# Side-chain swaps in a nanobody against an archaeal SCP2 domain

The binder covers a mostly helical surface of an SCP2 domain-containing protein from a Candidatus Helarchaeota archaeon, where hydrophobic side chains lie among glutamates, lysines and threonines. It is a nanobody that makes contact chiefly through CDR3 and CDR2. All structures and outcomes here are computed, and none comes from an experiment.

Target sequence: MKTEIEIIGEMLFATYYSKEKEERDKLTEDWNRTFLITIKEQGTLIVSIIDGEISIKVIEEGEEKPEVDFEMEADVETLTKFTVYSSYGIKDWFKRFGNILRRKVKFKPFRKIRDVIRMARIMGV

Starting nanobody: QVQLVESGGGLVQAGGSLRLSCAVSGRLFSIAAIGWFRQAPGKEREFVAGIILRNDYTYVADSAKGRFTISRDNAKNSVYLQMDSLKPEDTALYYCAAARLAAAPFLIFPSLYDYWGQGTQVTVSS

Here is the predicted structure of the unmutated complex.
């Protein structure tokens, strides 16, 4: 039986490849990253995007974390809003999501906020 | 402002089929996704299938994959759950639910759905 975090990972993978190749290429142009997404009460995914190809794995509790470009932690409701609002321009995204980001999202390092926004567009349909 | 009414439940023998309907009324333009959930006595509510209305992206839970199909009819403002090859373990109260904000990876979570119908009973006899 699949866990909820495994299902999220599978759906994220499927969502990315359901996009047209042109859209995938735009989202990942010159953007090779490995990052962690911790989903409160669910678990942690490690996501790599290398040359436009995505890979996603669940990190088991106690498993050694690899070196990553950035990390993000939020609950499911916050990630849903984060993903939905990512289709807006960056100014509108901050207008709609900025207070939520400060209160309900942990990410590090802080300088990587544009990478986090790109991730949200990749997660969306 | 959004109302959901399920229909199509009933008693069916194992191996049979049923089609559930979710009639959606009210502010339809504000709804991003429709999901079907079910709850058997003594069990937690579980996700069955969902659809994102903007692009008809669908997801069906593993327990129902290959047997159940979710679809919609825009002319009737309805979403359907076609249930084939029914098993006794599919016996449950089936709910449709609507979410104002939705993203595909998170469709399985009941907490993200803002409006809920009252449910329709499906009973599968052996």

Numbering runs sequentially along each chain and follows no antibody scheme. Each variant is compared with the parent sequence, the best design up to that point.

## Arginine in place of Leu107

Arginine in place of Leu107 in CDR3 is predicted to be strongly deleterious. The leucine rests against the target's Met11, whereas the variant cannot be placed reliably on the target. A charged group probably fits poorly against this nonpolar side chain.

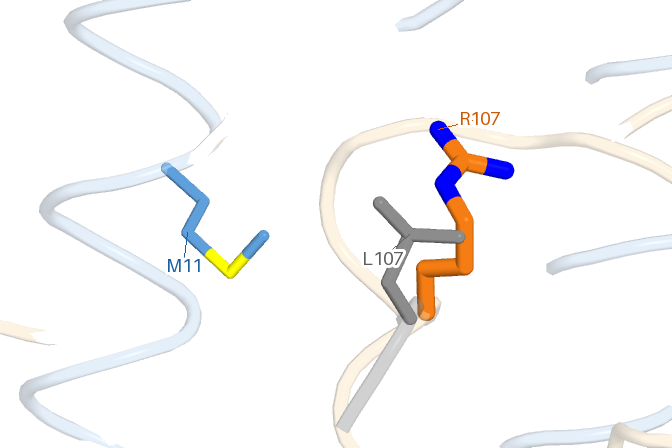
Arginine in place of Leu107 near Met11, with the old side chain gray, the new one orange and target residues blue. Each close-up shows one of several predicted models, with close polar atoms joined by dashes; the description keeps to bonds found in a majority of the models.

## Glycine in place of Pro105, tyrosine in place of Phe109

These two CDR3 swaps bring a large predicted loss, with no dependable binding geometry. In the parent, Pro105 covers the target's Met11 and Leu12, and Phe109 lies among its Glu4, Ile8, Gln42 and Val76. Added loop flexibility or a poorly accommodated hydroxyl could be responsible.

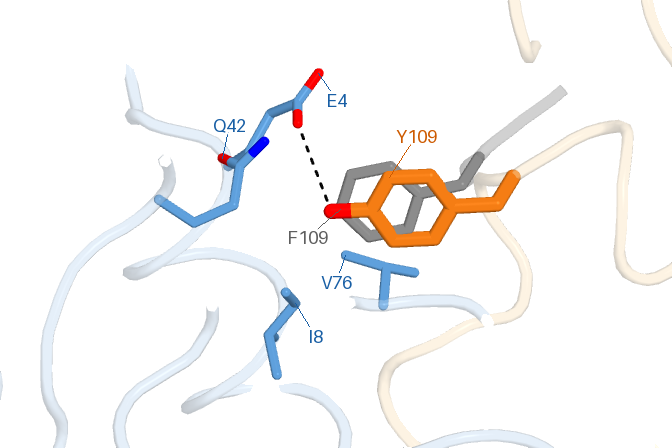
Tyrosine in place of Phe109, with the target's Glu4, Ile8, Gln42 and Val76.

## Glycine in place of Pro105, glutamate in place of Leu112

With glycine at 105 and glutamate at 112, the modelled interaction gets weaker. Glycine only grazes the target's Met11 and Leu12, which proline covered. Glu112 keeps the leucine's contact with the target's Val76, leaves Glu77 and hydrogen-bonds to Thr80. That bond and a few new contacts elsewhere apparently do not repay the lost nonpolar packing.

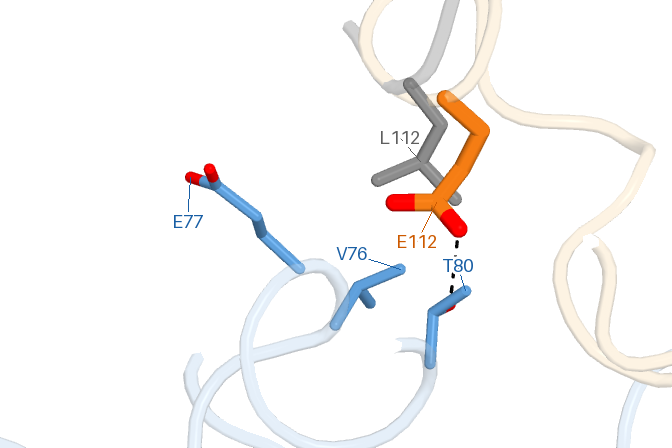
Glutamate in place of Leu112, with the target's Val76, Glu77 and Thr80.

## Tryptophan in place of Phe109, phenylalanine in place of Leu112

Enlarging these two CDR3 residues makes the nanobody much less likely to bind, by the model, and leaves its position uncertain. Both original side chains touch the target's Val76, so larger rings may crowd the same spot.

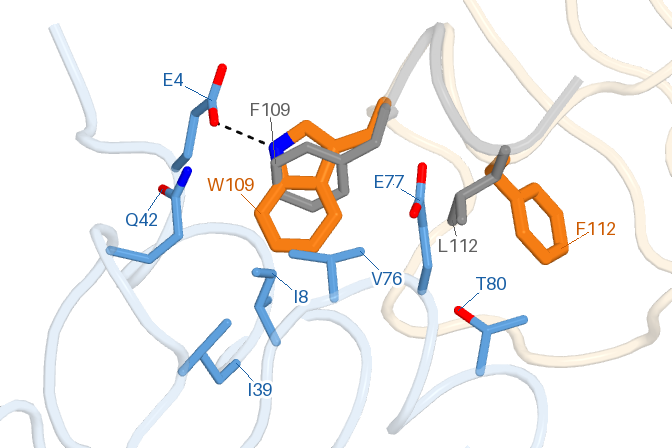
Tryptophan in place of Phe109 and phenylalanine in place of Leu112, with target residues including Ile8, Val76 and Glu77.

## Phenylalanine in place of Tyr57

Phenylalanine in place of Tyr57 in CDR2 is predicted to strengthen binding. The tyrosine only skims the target's Met11, Ala14, Thr15 and Ser18, while phenylalanine settles against Ala14 and Ser18. The binder's Tyr59 also gains a hydrogen bond to the target's Glu10. Removing the hydroxyl plausibly lets the ring sit closer to the helix. This variant becomes the parent sequence.

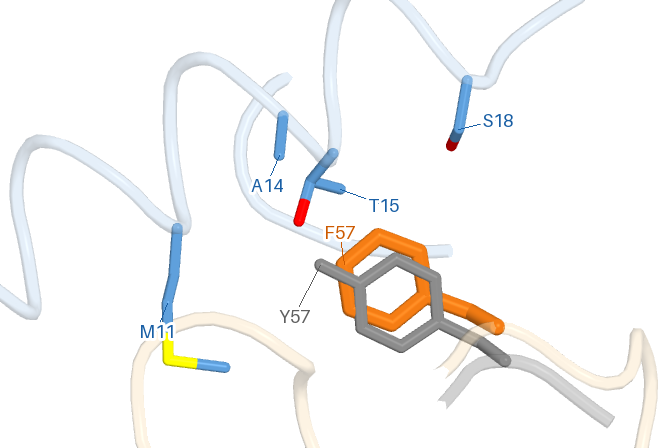
Phenylalanine in place of Tyr57, with the target's Met11, Ala14, Thr15 and Ser18.

## Valine in place of Ile52, glutamate in place of Arg54

This CDR2 pair is predicted to be neutral and is not kept. Valine, like isoleucine, only brushes the target's terminal Val125. Glutamate loses the arginine's hydrogen bond to the Val125 backbone and finds no lasting partner, suggesting that the bond contributes little.

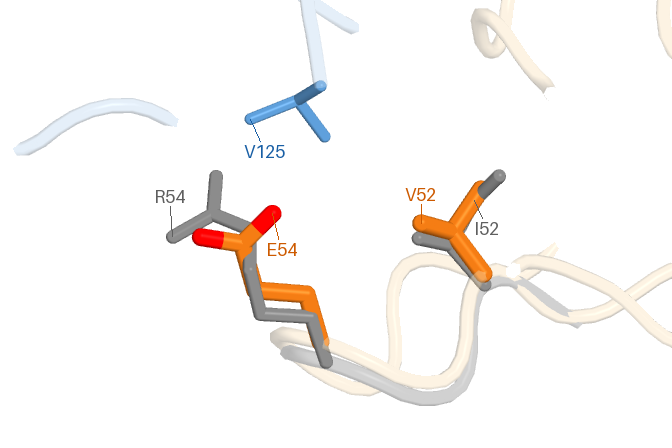
Valine in place of Ile52 and glutamate in place of Arg54, with the target's Val125.

## Asparagine in place of Ala104

Asparagine in place of Ala104 in CDR3 gives a predicted loss. Alanine lightly touches the target's Met11, Thr15 and Val125, and asparagine forms a hydrogen bond with Thr15. However, the binder's Pro105 loses the target's Met11, and its Phe57 shifts from Ala14 to Met11. The larger polar side chain seems to disturb its neighbors' packing.

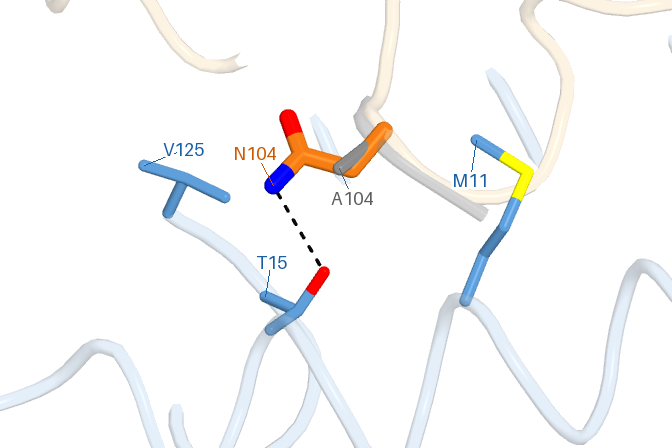
Asparagine in place of Ala104, with the target's Met11, Thr15 and Val125.

## Glycine in place of Ala103, arginine in place of Ser111

Together these CDR3 swaps are predicted to be beneficial. Serine has no stable target contact, whereas Arg111 forms a salt bridge with the target's Glu77. Glycine gives up most of the alanine's contact with the target's Thr83, and the binder's Leu101 leaves Val84. The charge pair is the likelier source of the gain, though neither swap is tested alone. Both enter the parent sequence.

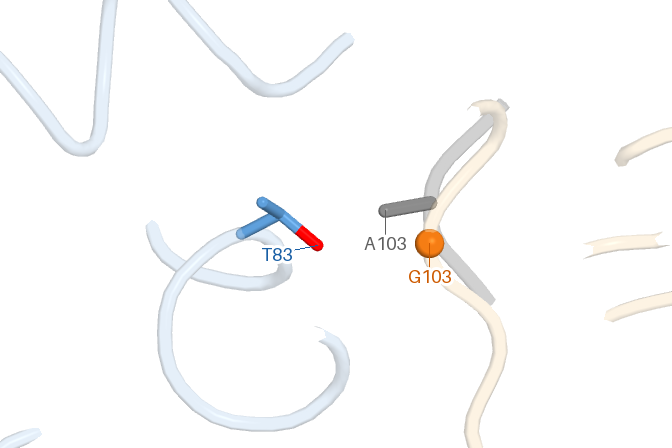
Glycine in place of Ala103, with the target's Thr83.

## Histidine in place of Phe57, valine in place of Tyr59

The modelled interaction gets much weaker with these CDR2 swaps. Residue 57 leaves the target's Ala14 for Val125. Valine retains the tyrosine's contact with the target's Met11, but loses Ile7 and the hydrogen bond to Glu10. The binder's Leu107 also comes off Met11. Both aromatic rings lose their hold on the first helix, which probably accounts for the decline.

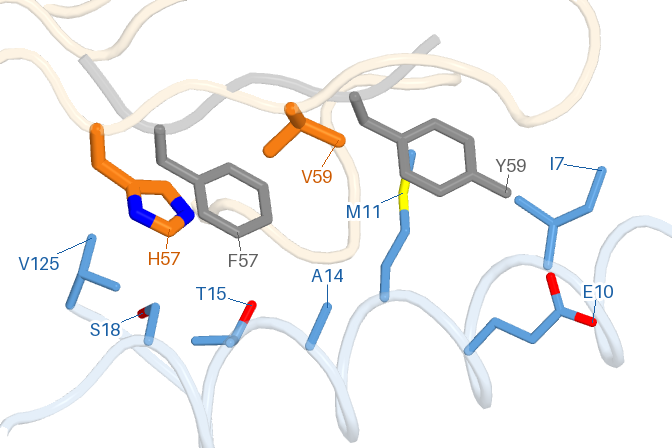
Histidine in place of Phe57 and valine in place of Tyr59, with target residues including Ile7, Glu10, Met11, Ala14 and Val125.

## Aspartate in place of Leu101

Aspartate in place of Leu101 in CDR3 leaves predicted binding about the same. In this parent, leucine lies against the target's Tyr88 and Phe97, and aspartate trades that packing for a hydrogen bond to Tyr88. The binder's Arg54 gains a bond to the target's Ser86 backbone, while its Leu112 loses Val76. These changes appear to cancel, and the parent sequence stands.

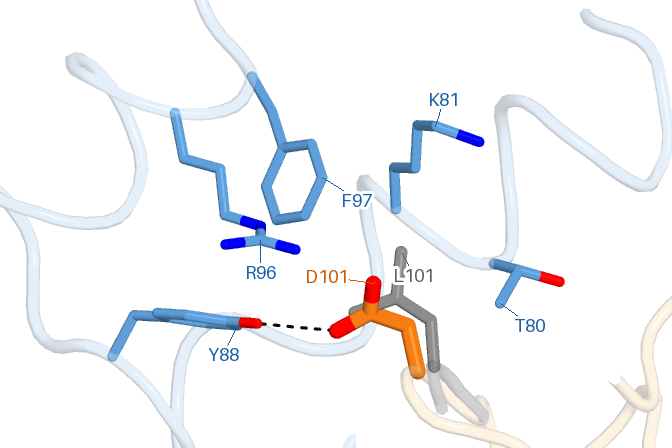
Aspartate in place of Leu101, with target residues including Thr80, Tyr88 and Phe97.

## Tyrosine in place of Phe57 and of Phe106

Adding a hydroxyl to both rings is predicted to weaken binding. Tyr57 loses the target's Ala14, and the bond from the binder's Tyr59 to Glu10 disappears, undoing the earlier gain. In CDR3, Tyr106 keeps the target's Val76, Leu79 and Thr80 but loses Ile8. The reversal at 57 could explain the result without any cost at 106.

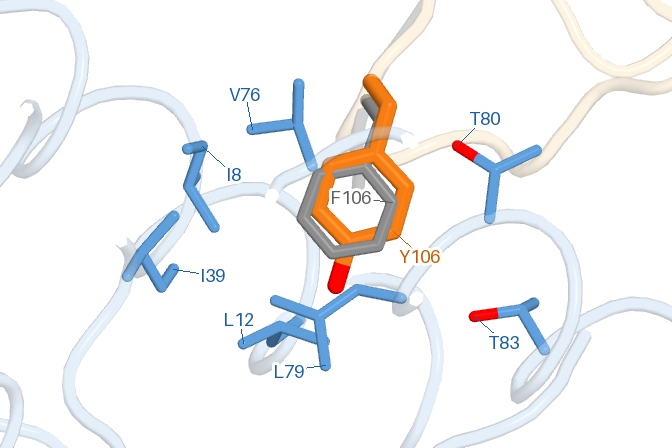
Tyrosine in place of Phe106, with target residues including Ile8, Val76, Leu79 and Thr80.

## Leucine in place of Tyr59, glutamate in place of Gly103

A large predicted loss follows these swaps in CDR2 and CDR3. Leucine, like valine before it, keeps the target's Met11 but neither Ile7 nor the bond to Glu10. Glutamate reaches much further than glycine, touching the target's Thr83, Val84 and Gly124 and hydrogen-bonding to the Val125 backbone. Meanwhile, the binder's Phe57 and Phe106 lose Ala14 and Ile8, respectively. The new contacts seem a poor exchange for those along the first helix.

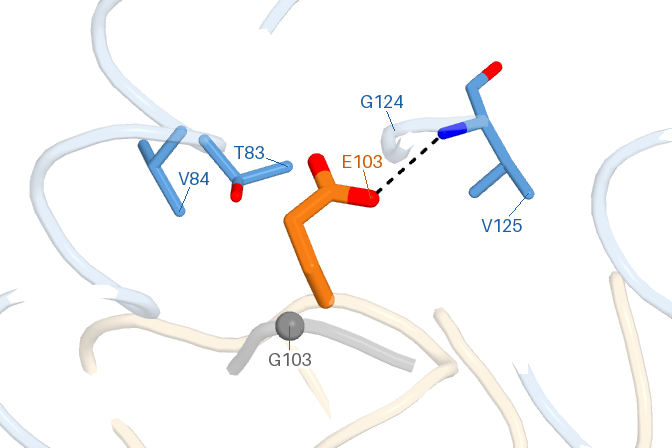
Glutamate in place of Gly103, with the target's Thr83, Val84, Gly124 and Val125.

## Isoleucine in place of Arg54, proline in place of Ala102

With this pair the nanobody is less likely to bind, by the model. In this parent Arg54 touches the target's Ser86 and Ser87 and bonds to the Val125 backbone, and isoleucine does neither. Proline firms up the alanine's faint contact with the target's Val84. Because replacing Arg54 was tolerated earlier, a constrained CDR3 backbone may share the blame, but the contacts do not settle it.

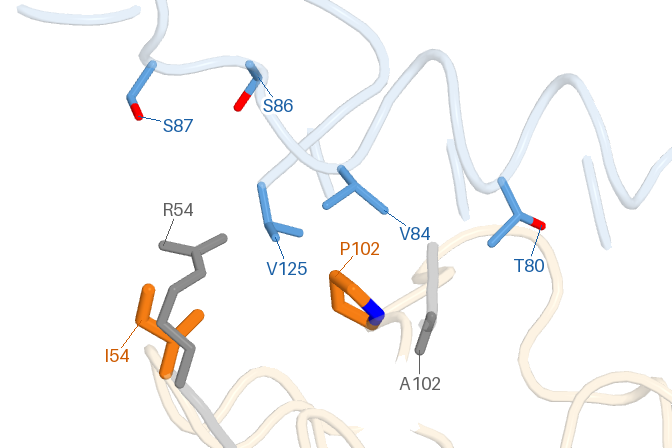
Isoleucine in place of Arg54 and proline in place of Ala102, with the target's Thr80, Val84, Ser86, Ser87 and Val125.

## Threonine in place of Ala102, arginine in place of Leu112

These CDR3 swaps are predicted to be strongly deleterious. Threonine, like alanine, hardly meets the target's Thr80 and Val84. Arg112 abandons the leucine's contacts with the target's Val76 and Glu77 for Thr80, and the binder's Arg111 loses its salt bridge to Glu77. This points to position 112, where a second arginine may disrupt both packing and charge pairing.

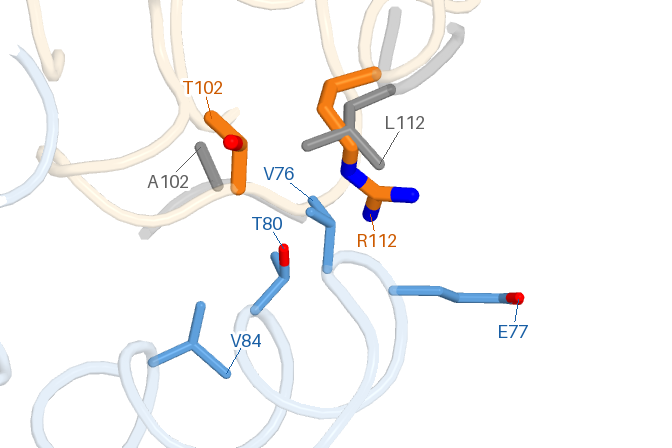
Arginine in place of Leu112 and threonine in place of Ala102, with the target's Val76, Glu77, Thr80 and Val84.

## Serine in place of Ala32, aspartate in place of Leu101

Combining these CDR1 and CDR3 swaps yields a predicted gain. Asp101 hydrogen-bonds to the target's Tyr88 and keeps the leucine's contact with Phe97, and the backbones of binder residues 101 and 103 now bond to the target's Thr80. Neither alanine nor serine at 32 makes steady contact with the target. Since aspartate alone is neutral, serine may help indirectly, perhaps by shaping CDR3. Both swaps pass into the parent sequence.

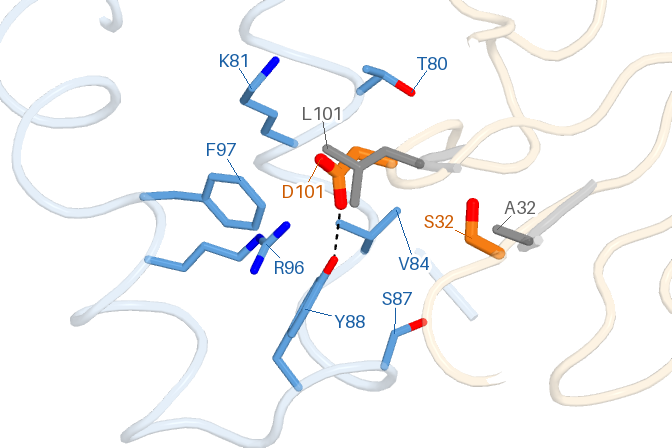
Aspartate in place of Leu101 and serine in place of Ala32, with target residues including Thr80, Tyr88 and Phe97.

## Proline in place of Ser32, tyrosine in place of Phe106

These swaps are predicted to weaken binding greatly. Tyr106 again lies against the target's Val76, Leu79 and Thr80 and loses Ile8, suggesting that its hydroxyl does not suit this hydrophobic site. Pro32 makes no steady target contact but may distort the loops, as the binder's Arg54 and Asn55 lose their packing against the target's Ser86 and Val125. The two effects cannot be separated.

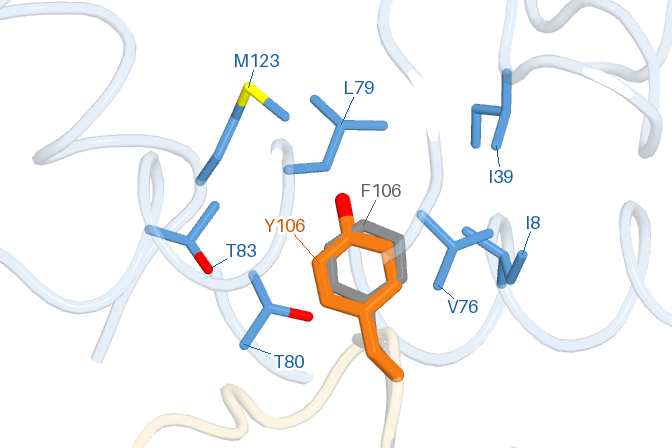
Tyrosine in place of Phe106, with target residues including Ile8, Val76, Leu79 and Thr80.

## The final design and what the predictions favor

The best design overall differs from the start by Ser32, Phe57, Asp101, Gly103 and Arg111. It is predicted to bind far better, with a confidently modelled interface.

Final nanobody: QVQLVESGGGLVQAGGSLRLSCAVSGRLFSISAIGWFRQAPGKEREFVAGIILRNDFTYVADSAKGRFTISRDNAKNSVYLQMDSLKPEDTALYYCAAARDAGAPFLIFPRLYDYWGQGTQVTVSS

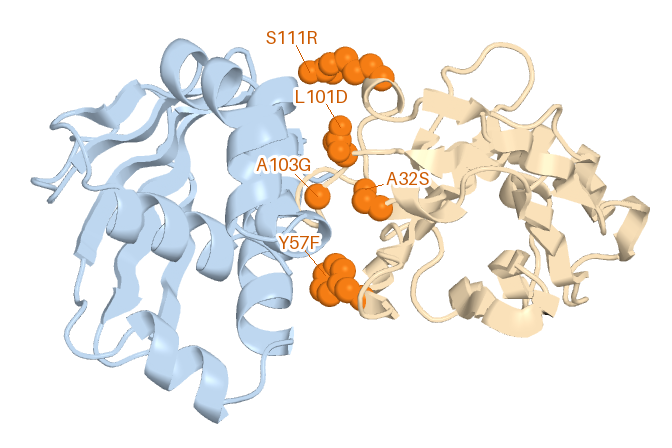
The final complex, with the target pale blue, the binder pale orange and the side chains that differ from the start as orange spheres.

The predictions favor a nonpolar CDR3 core: Pro105, Phe106, Leu107, Ile108, Phe109 and Leu112 over the target's Ile7, Ile8, Met11, Leu12, Val76 and Leu79. In CDR2 they favor phenylalanine at 57 against the target's Ala14, and tyrosine at 59, which spans Ile7 and Met11 and bonds to Glu10.

Polar groups are favored around this core, with Arg111 paired to the target's Glu77 and, when Ser32 is present, Asp101 bonded to its Tyr88. Small residues appear to suit binder positions 102 to 104. Much of this evidence comes from paired swaps, but it argues against adding charges, hydroxyls or larger rings to the core, shortening residue 59, or gaining a hydrogen bond at the expense of neighboring nonpolar contacts.